Client: The target is the YCII-related domain-containing protein: MTTQASAAPSFHVLQYKYVPDILEKRTPFREAHLSKAGEKAAQGRIVLGGALAEPVDSALFVWKNSTTEEIEEFVKADPYILNGLVTDWSIRPYMVMIGQ

The starting nanobody, numbered sequentially along its chain, is: QVQLVESGGGLVQPGGSLRLSCAASGSNFSETPWGWYRQAPGKQRELVAHIGIGGTANYADSVKGRFTISRDNAKNTVYLQMNSLKPEDTAVYYCNELIYETSGYRGRLVPNENSWGQGTQVTVSS

Modelled complex:
Amino acid sequence: MTTQASAAPSFHVLQYKYVPDILEKRTPFREAHLSKAGEKAAQGRIVLGGALAEPVDSALFVWKNSTTEEIEEFVKADPYILNGLVTDWSIRPYMVMIGQ
Amino acid sequence: QVQLVESGGGLVQPGGSLRLSCAASGSNFSETPWGWYRQAPGKQRELVAHIGIGGTANYADSVKGRFTISRDNAKNTVYLQMNSLKPEDTAVYYCNELIYETSGYRGRLVPNENSWGQGTQVTVSS
Repeated sequence: MTTQASAAPSFHVLQYKYVPDILEKRTPFREAHLSKAGEKAAQGRIVLGGALAEPVDSALFVWKNSTTEEIEEFVKADPYILNGLVTDWSIRPYMVMIGQ
Repeated sequence: QVQLVESGGGLVQPGGSLRLSCAASGSNFSETPWGWYRQAPGKQRELVAHIGIGGTANYADSVKGRFTISRDNAKNTVYLQMNSLKPEDTAVYYCNELIYETSGYRGRLVPNENSWGQGTQVTVSS
């Protein structure tokens, strides 16, 4: 039996920290933001994405088989980023134990 | 090189109004968010308002409802309308573009530290 080594999926977490009142402020940009994230989801690159709640102050996107450079390209083109709604973002490798 | 010239400050009574202007040159003005900062004596410079490329404004809690930030891309100018001024608003006011400072695939929205102007003094008499 020949096993193709190294094909295990890789994961990264993209996190955003938002400005106050993000639910109201994102409204003009939300459709474009969700469309861009939806494209990545259709490609299997974003496997889970959303906003943390109580309060709504941050977002988390789980990326699969994507380089940090590719994720940063998404960040740089995000309408939320371009409009100053995100005060901090980070991309970190994510060691997934359950749920794939 | 980005060059920034703030103007419109002055001495005003509590409850009064001022309109600050910031003329920017040497930047891609329309492509970045812009902000107003203030610095009182002995304090750190703090962000009081910022505005995105699409015009969405964000305010510190201490000025929300009293200050309005706006931008005019044709004039490379950002404005701060300050109403209902209080003695605690006394400070030197600075504009700057906001950029993402990146390190290790992290980004933080910060002012461009290489472009600070001289600022404009706002004094609210007590």

Consultant: Every structure and binding effect discussed here is predicted by computation, not measured in a laboratory.

Client: What happens with T56V and A57G in the binder's CDR2?

Consultant: Predicted affinity rises, making this the current lead. V56 keeps threonine's contacts with the target's K25 and F29 but loses L85, while position 57 only grazes K25 before and after. Replacing a hydroxyl with a methyl may suit that nonpolar surface, and glycine may ease the backbone's shape, but their effects can't be separated.

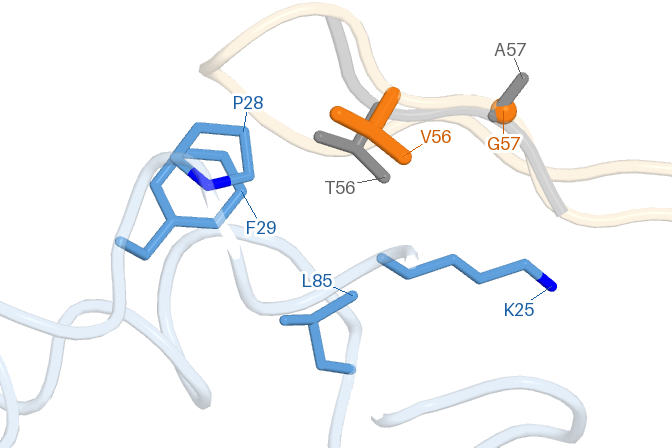
T56V and A57G near target K25, F29 and L85, with old side chains gray, new ones orange and target residues blue. Dashes in these pictures mark polar contacts in a single prediction; the description keeps to bonds found in a majority of the models.

Client: How about T102V with Y105R, in CDR3?

Consultant: Computed binding holds steady, so neither is kept. Valine rests on the target's W89 as threonine does. Arginine, like tyrosine, lies against target T68 and I91 and preserves the backbone hydrogen bond to I91, which needs no particular side chain.

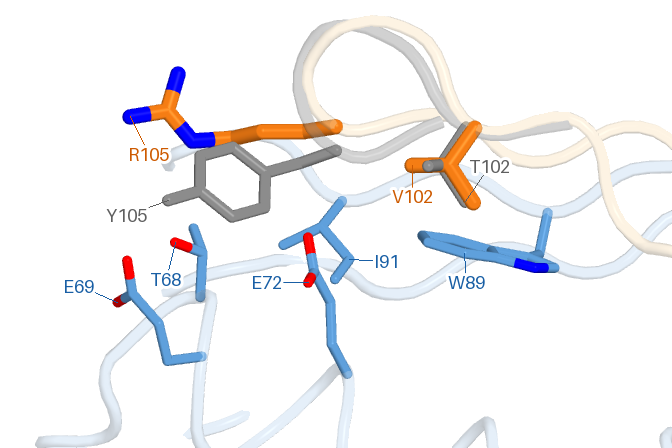
T102V and Y105R with target T68, W89 and I91.

Client: And R106I, in the same loop?

Consultant: Predicted affinity falls, and arginine stays. R106 lies against the target's S90, whereas isoleucine hardly reaches S90 or W89. The binder also loses contacts from N58 to K25 and Y100 to V86, despite new bonds from G57 to K25 and R108 to D88. A branched, nonpolar side chain may fit this strand position poorly.

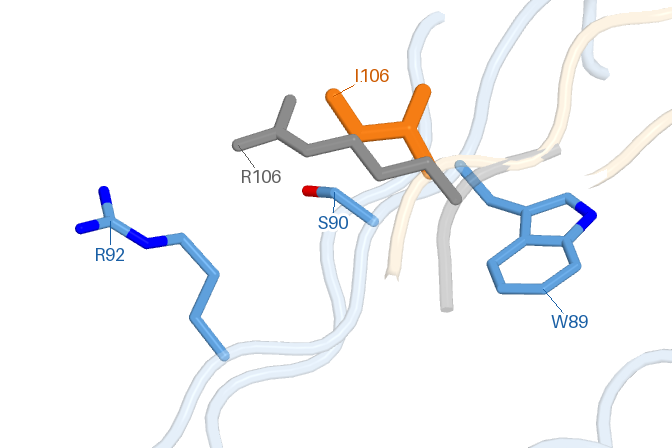
R106I beside target W89, S90 and R92.

Client: What does N58I do in CDR2?

Consultant: Computed binding goes up sharply, and this becomes the current lead. Asparagine touches the target's V19 and K25 and hydrogen-bonds to K25. Isoleucine gives up that bond, keeps both contacts and adds L85, while the binder's G57 backbone now bonds to K25. Valine, leucine and lysine's hydrocarbon stem form a greasy patch, which probably favors a hydrophobic partner.

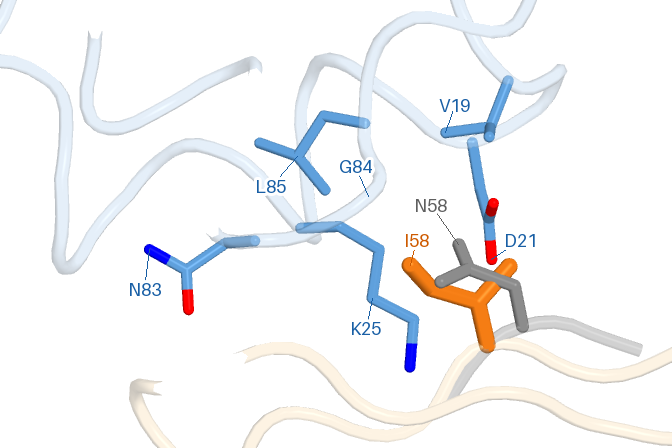
N58I among target V19, K25 and L85.

Client: Does T32S in CDR1 change anything?

Consultant: Predicted affinity is essentially unchanged, and T32 remains. Neither residue makes lasting contact with the target, so the missing methyl presumably matters little.

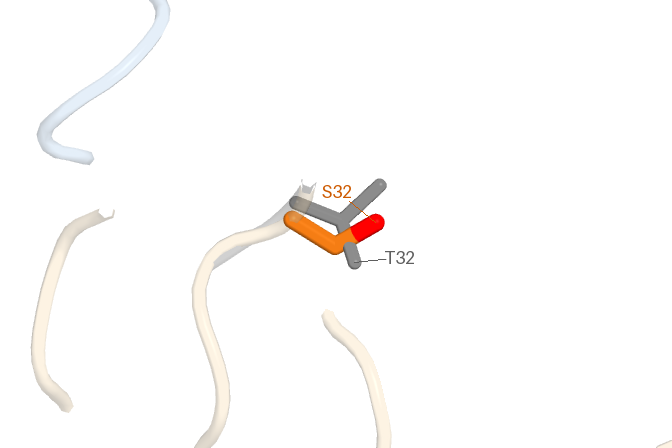
T32S, with no target residue near enough to be drawn.

Client: What about Y100Q in CDR3?

Consultant: Down goes computed binding, so the lead keeps tyrosine. Its ring lies against the target's I81, V86 and W89, and it hydrogen-bonds to the V86 backbone. Glutamine retains I81 and bonds to W89, but loses V86 and the packing against W89. The new bond apparently doesn't make up for that.

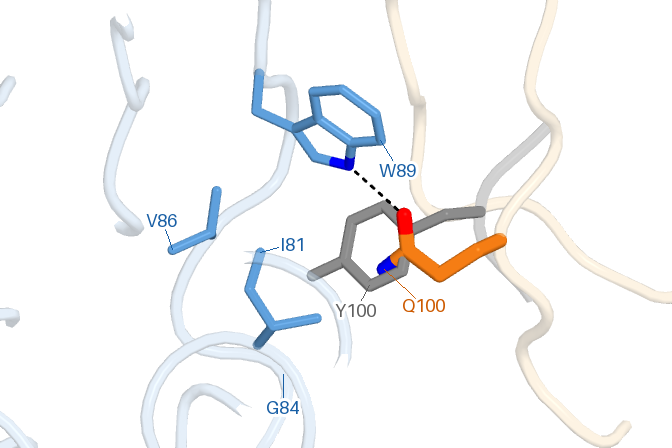
Y100Q with target I81, V86 and W89.

Client: Suppose the binder takes Y100S and R106E together?

Consultant: Predicted affinity stays about level, and the pair isn't adopted. Serine touches the target's K76 and W89, abandoning I81 and V86. Glutamate only brushes W89 and S90, and loses the salt bridge that R106 makes with target D88 in this lead.

Elsewhere, binder P33 gains L82 and Y105 gains R92 and P93, while T102, Y105 and L109 each shed some packing. That rearrangement may compensate, though the contacts don't settle it. Evidently neither Y100 nor R106 is indispensable in every setting.

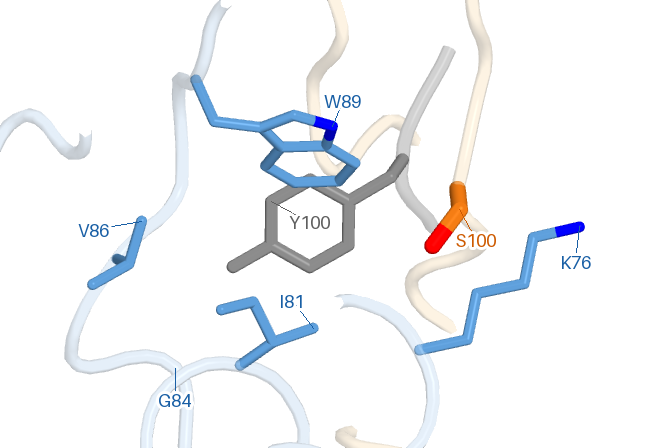
Y100S with target K76, I81, V86 and W89.

Client: How does P33I in CDR1 fare alongside Y105H in CDR3?

Consultant: Computed binding goes up, and the current lead now carries both. Proline only skims the target's I81, L82 and G84, whereas isoleucine settles against L82, a natural hydrophobic pairing. Histidine trades tyrosine's hydrogen bonds to target T68 and E69 for one to E72. It keeps the T68 contact and the I91 backbone bond, but no longer packs against I91.

The gain comes despite the binder losing its R106 salt bridge and the contacts from V56 to K25 and Y100 to V86. Either substitution could be responsible.

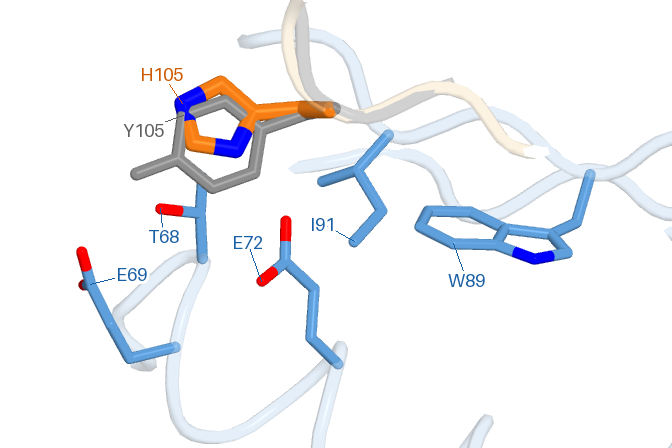
Y105H beside target T68, E69, E72 and I91.

Client: What comes of I53T in CDR2 with L109F in CDR3?

Consultant: The pair makes predicted affinity fall and is dropped. I53 rests on the target's L82, and its backbone bonds to L82 and N83. Threonine keeps only the N83 bond. Phenylalanine reproduces leucine's contacts with target G84 and T87, including the T87 backbone bond. Binder Y100 regains V86 packing but loses a bond that it makes to the I81 backbone in the lead. Losing L82 is a plausible cause, though this round doesn't isolate it.

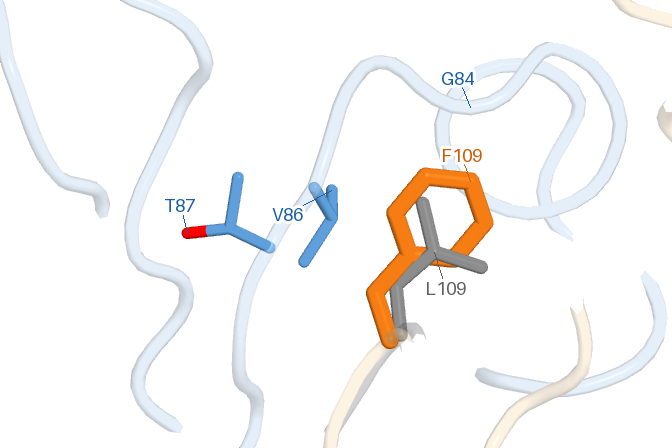
L109F near target G84, V86 and T87.

Client: And putting asparagine back in CDR2, with I58N?

Consultant: Computed binding goes down, so I58 stays. Isoleucine spans the target's V19, K25 and L85, while asparagine now reaches only V19. A new contact between binder I33 and target G84 doesn't rescue it. This supports the inference that the patch prefers a nonpolar side chain.

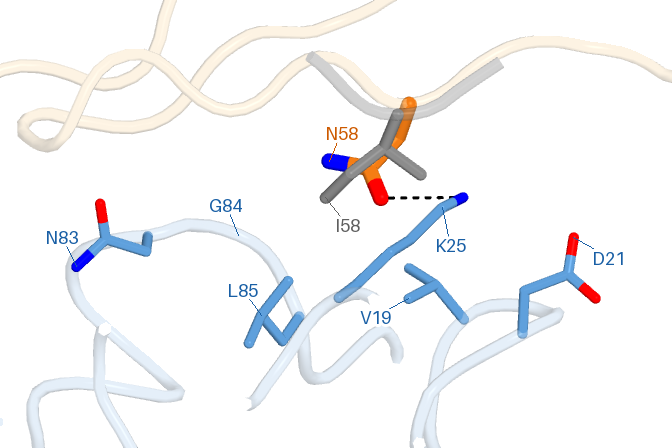
I58N facing target V19, K25 and L85.

Client: What about I58L at that position?

Consultant: There is no appreciable shift in predicted affinity, and the lead stands. Leucine covers the same target residues, V19, K25 and L85, and binder Y100 picks up V86. Hydrophobic bulk seems to matter more here than where the side chain branches.

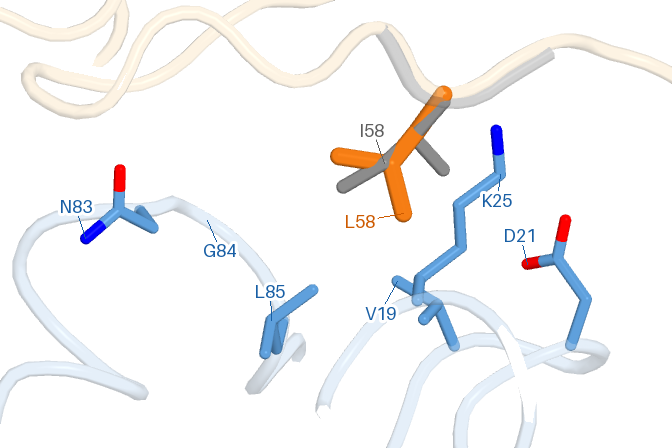
I58L facing target V19, K25 and L85.

Client: How do I53H and L109T work out together?

Consultant: Predicted affinity falls, so both are set aside. Histidine still touches the target's L82 and bonds through its backbone to N83, but the backbone bond to L82 disappears. Threonine holds on to target T87 but misses G84. Binder Y100 again swaps its I81 bond for V86 packing. Merely touching L82 may not be enough, though either substitution could be the costly one.

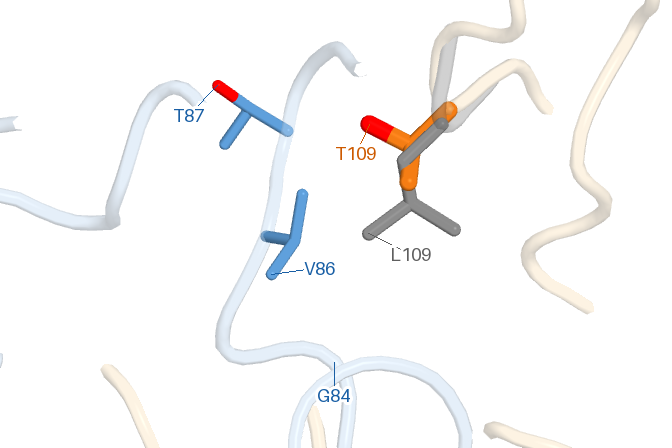
L109T near target G84, V86 and T87.

Client: What is the effect of G55L in CDR2?

Consultant: Computed binding hardly moves, and glycine is retained. Both residues make only glancing contact with the target's N83, so the added side chain seems to find nothing to grip.

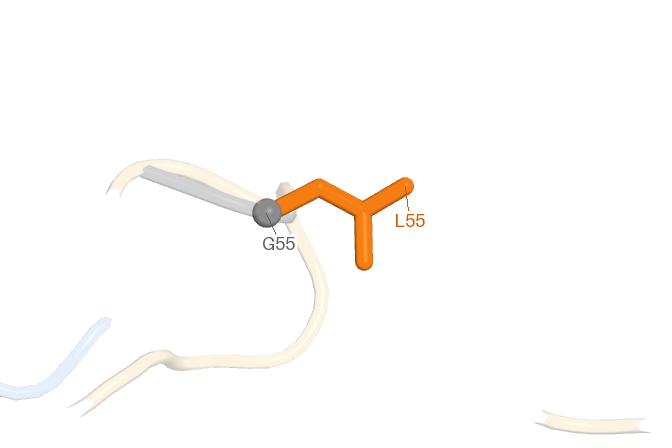
G55L, with no target residue close enough to appear.

Client: And Y100W in CDR3?

Consultant: That leaves predicted affinity about where it is, and Y100 stays. Tryptophan keeps the target's I81 and W89 and spreads onto V86 and T87, but forfeits tyrosine's hydrogen bonds to the I81 and V86 backbones. Binder L109 also loses G84. The broader ring may roughly offset those losses.

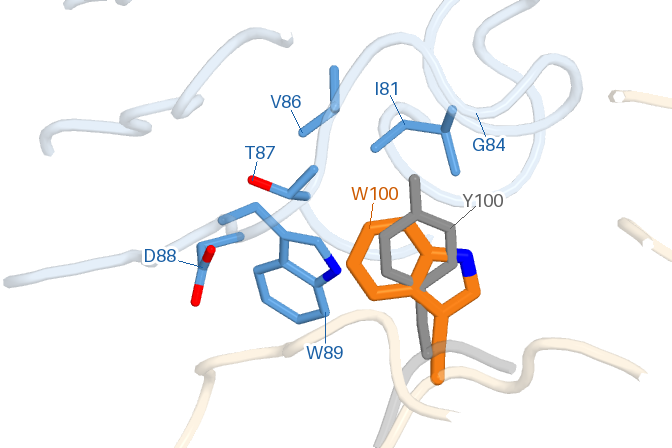
Y100W with target I81, V86, T87 and W89.

Client: What about T102V with H105Y, both in CDR3?

Consultant: Computed binding is much the same, so neither is carried forward. Valine again matches threonine on the target's W89. Tyrosine exchanges histidine's bond to target E72 for packing on I91, keeping the T68 contact and the I91 backbone bond. This hints that P33I drives the earlier paired gain, although the accompanying T102V leaves that unproven.

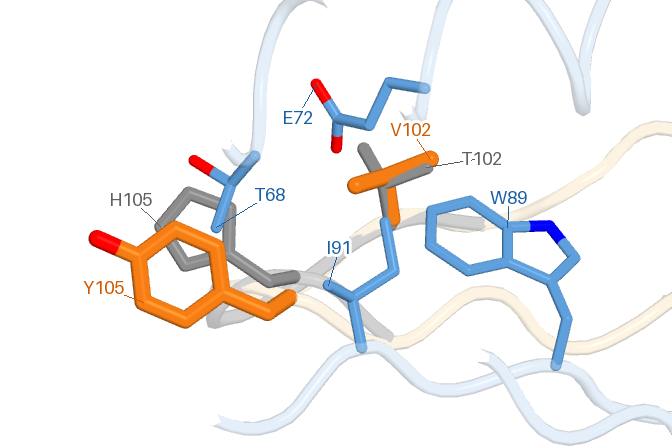
T102V and H105Y with target T68, E72, W89 and I91.

Client: How does I53T in CDR2 do with Y100H in CDR3?

Consultant: It is a fall in predicted affinity, and the lead is unchanged. Threonine adds a hydrogen bond to the target's N83 but loses both the packing and the backbone bond at L82. Histidine touches only target I81, without tyrosine's W89 contact or its bonds to the I81 and V86 backbones. Binder V56 regains K25. Both substituted sites lose contacts, so either may contribute.

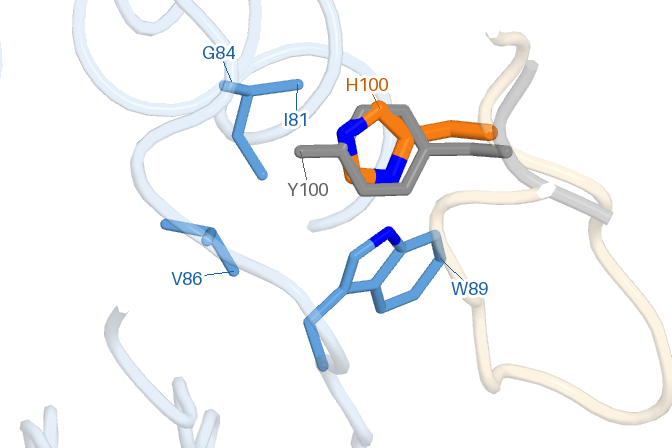
Y100H with target I81, V86 and W89.

Client: Which design comes out best overall?

Consultant: The one carrying P33I, T56V, A57G, N58I and Y105H. Its predicted affinity rises far above that of the starting nanobody, and its interface is modelled with confidence.

Its sequence is: QVQLVESGGGLVQPGGSLRLSCAASGSNFSETIWGWYRQAPGKQRELVAHIGIGGVGIYADSVKGRFTISRDNAKNTVYLQMNSLKPEDTAVYYCNELIYETSGHRGRLVPNENSWGQGTQVTVSS

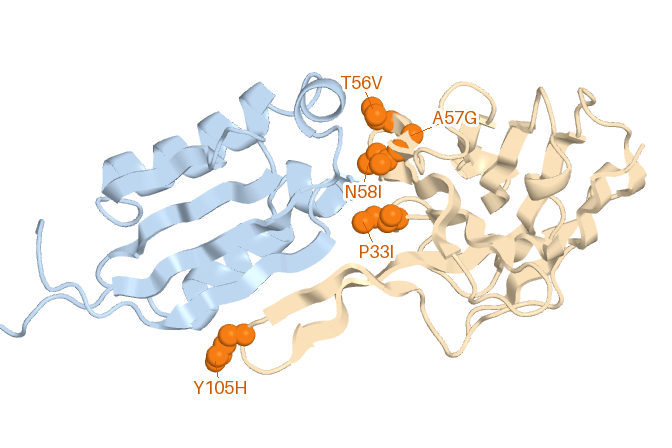
The whole final complex, with the target pale blue, the binder pale orange and side chains that differ from the start as orange spheres.

Client: So what does this target want from a binder?

Consultant: The predictions most clearly favor isoleucine or leucine at binder position 58, covering the target's V19, K25 and L85. Nearby, V56 rests on target F29, and framework K64 pairs with D21. They also favor designs with I33 and I53 against target L82, with CDR2 backbone bonds to L82 and N83 and binder H50 bonding to G84.

In CDR3, the favored designs run along the target's strand, with backbone bonds from binder positions 105, 107 and 109 to I91, W89 and T87. Position 100 suits tyrosine or tryptophan against target I81 and W89, while serine is tolerated in combination with R106E. Positions 102 and 105 accept some variety, and the substitutions at 32 and 55 make little difference.

The predictions argue against asparagine at 58, glutamine at 100 and isoleucine at 106. They also discourage threonine or histidine at 53, though those appear only in pairs, each of which loses the backbone bond to the target's L82.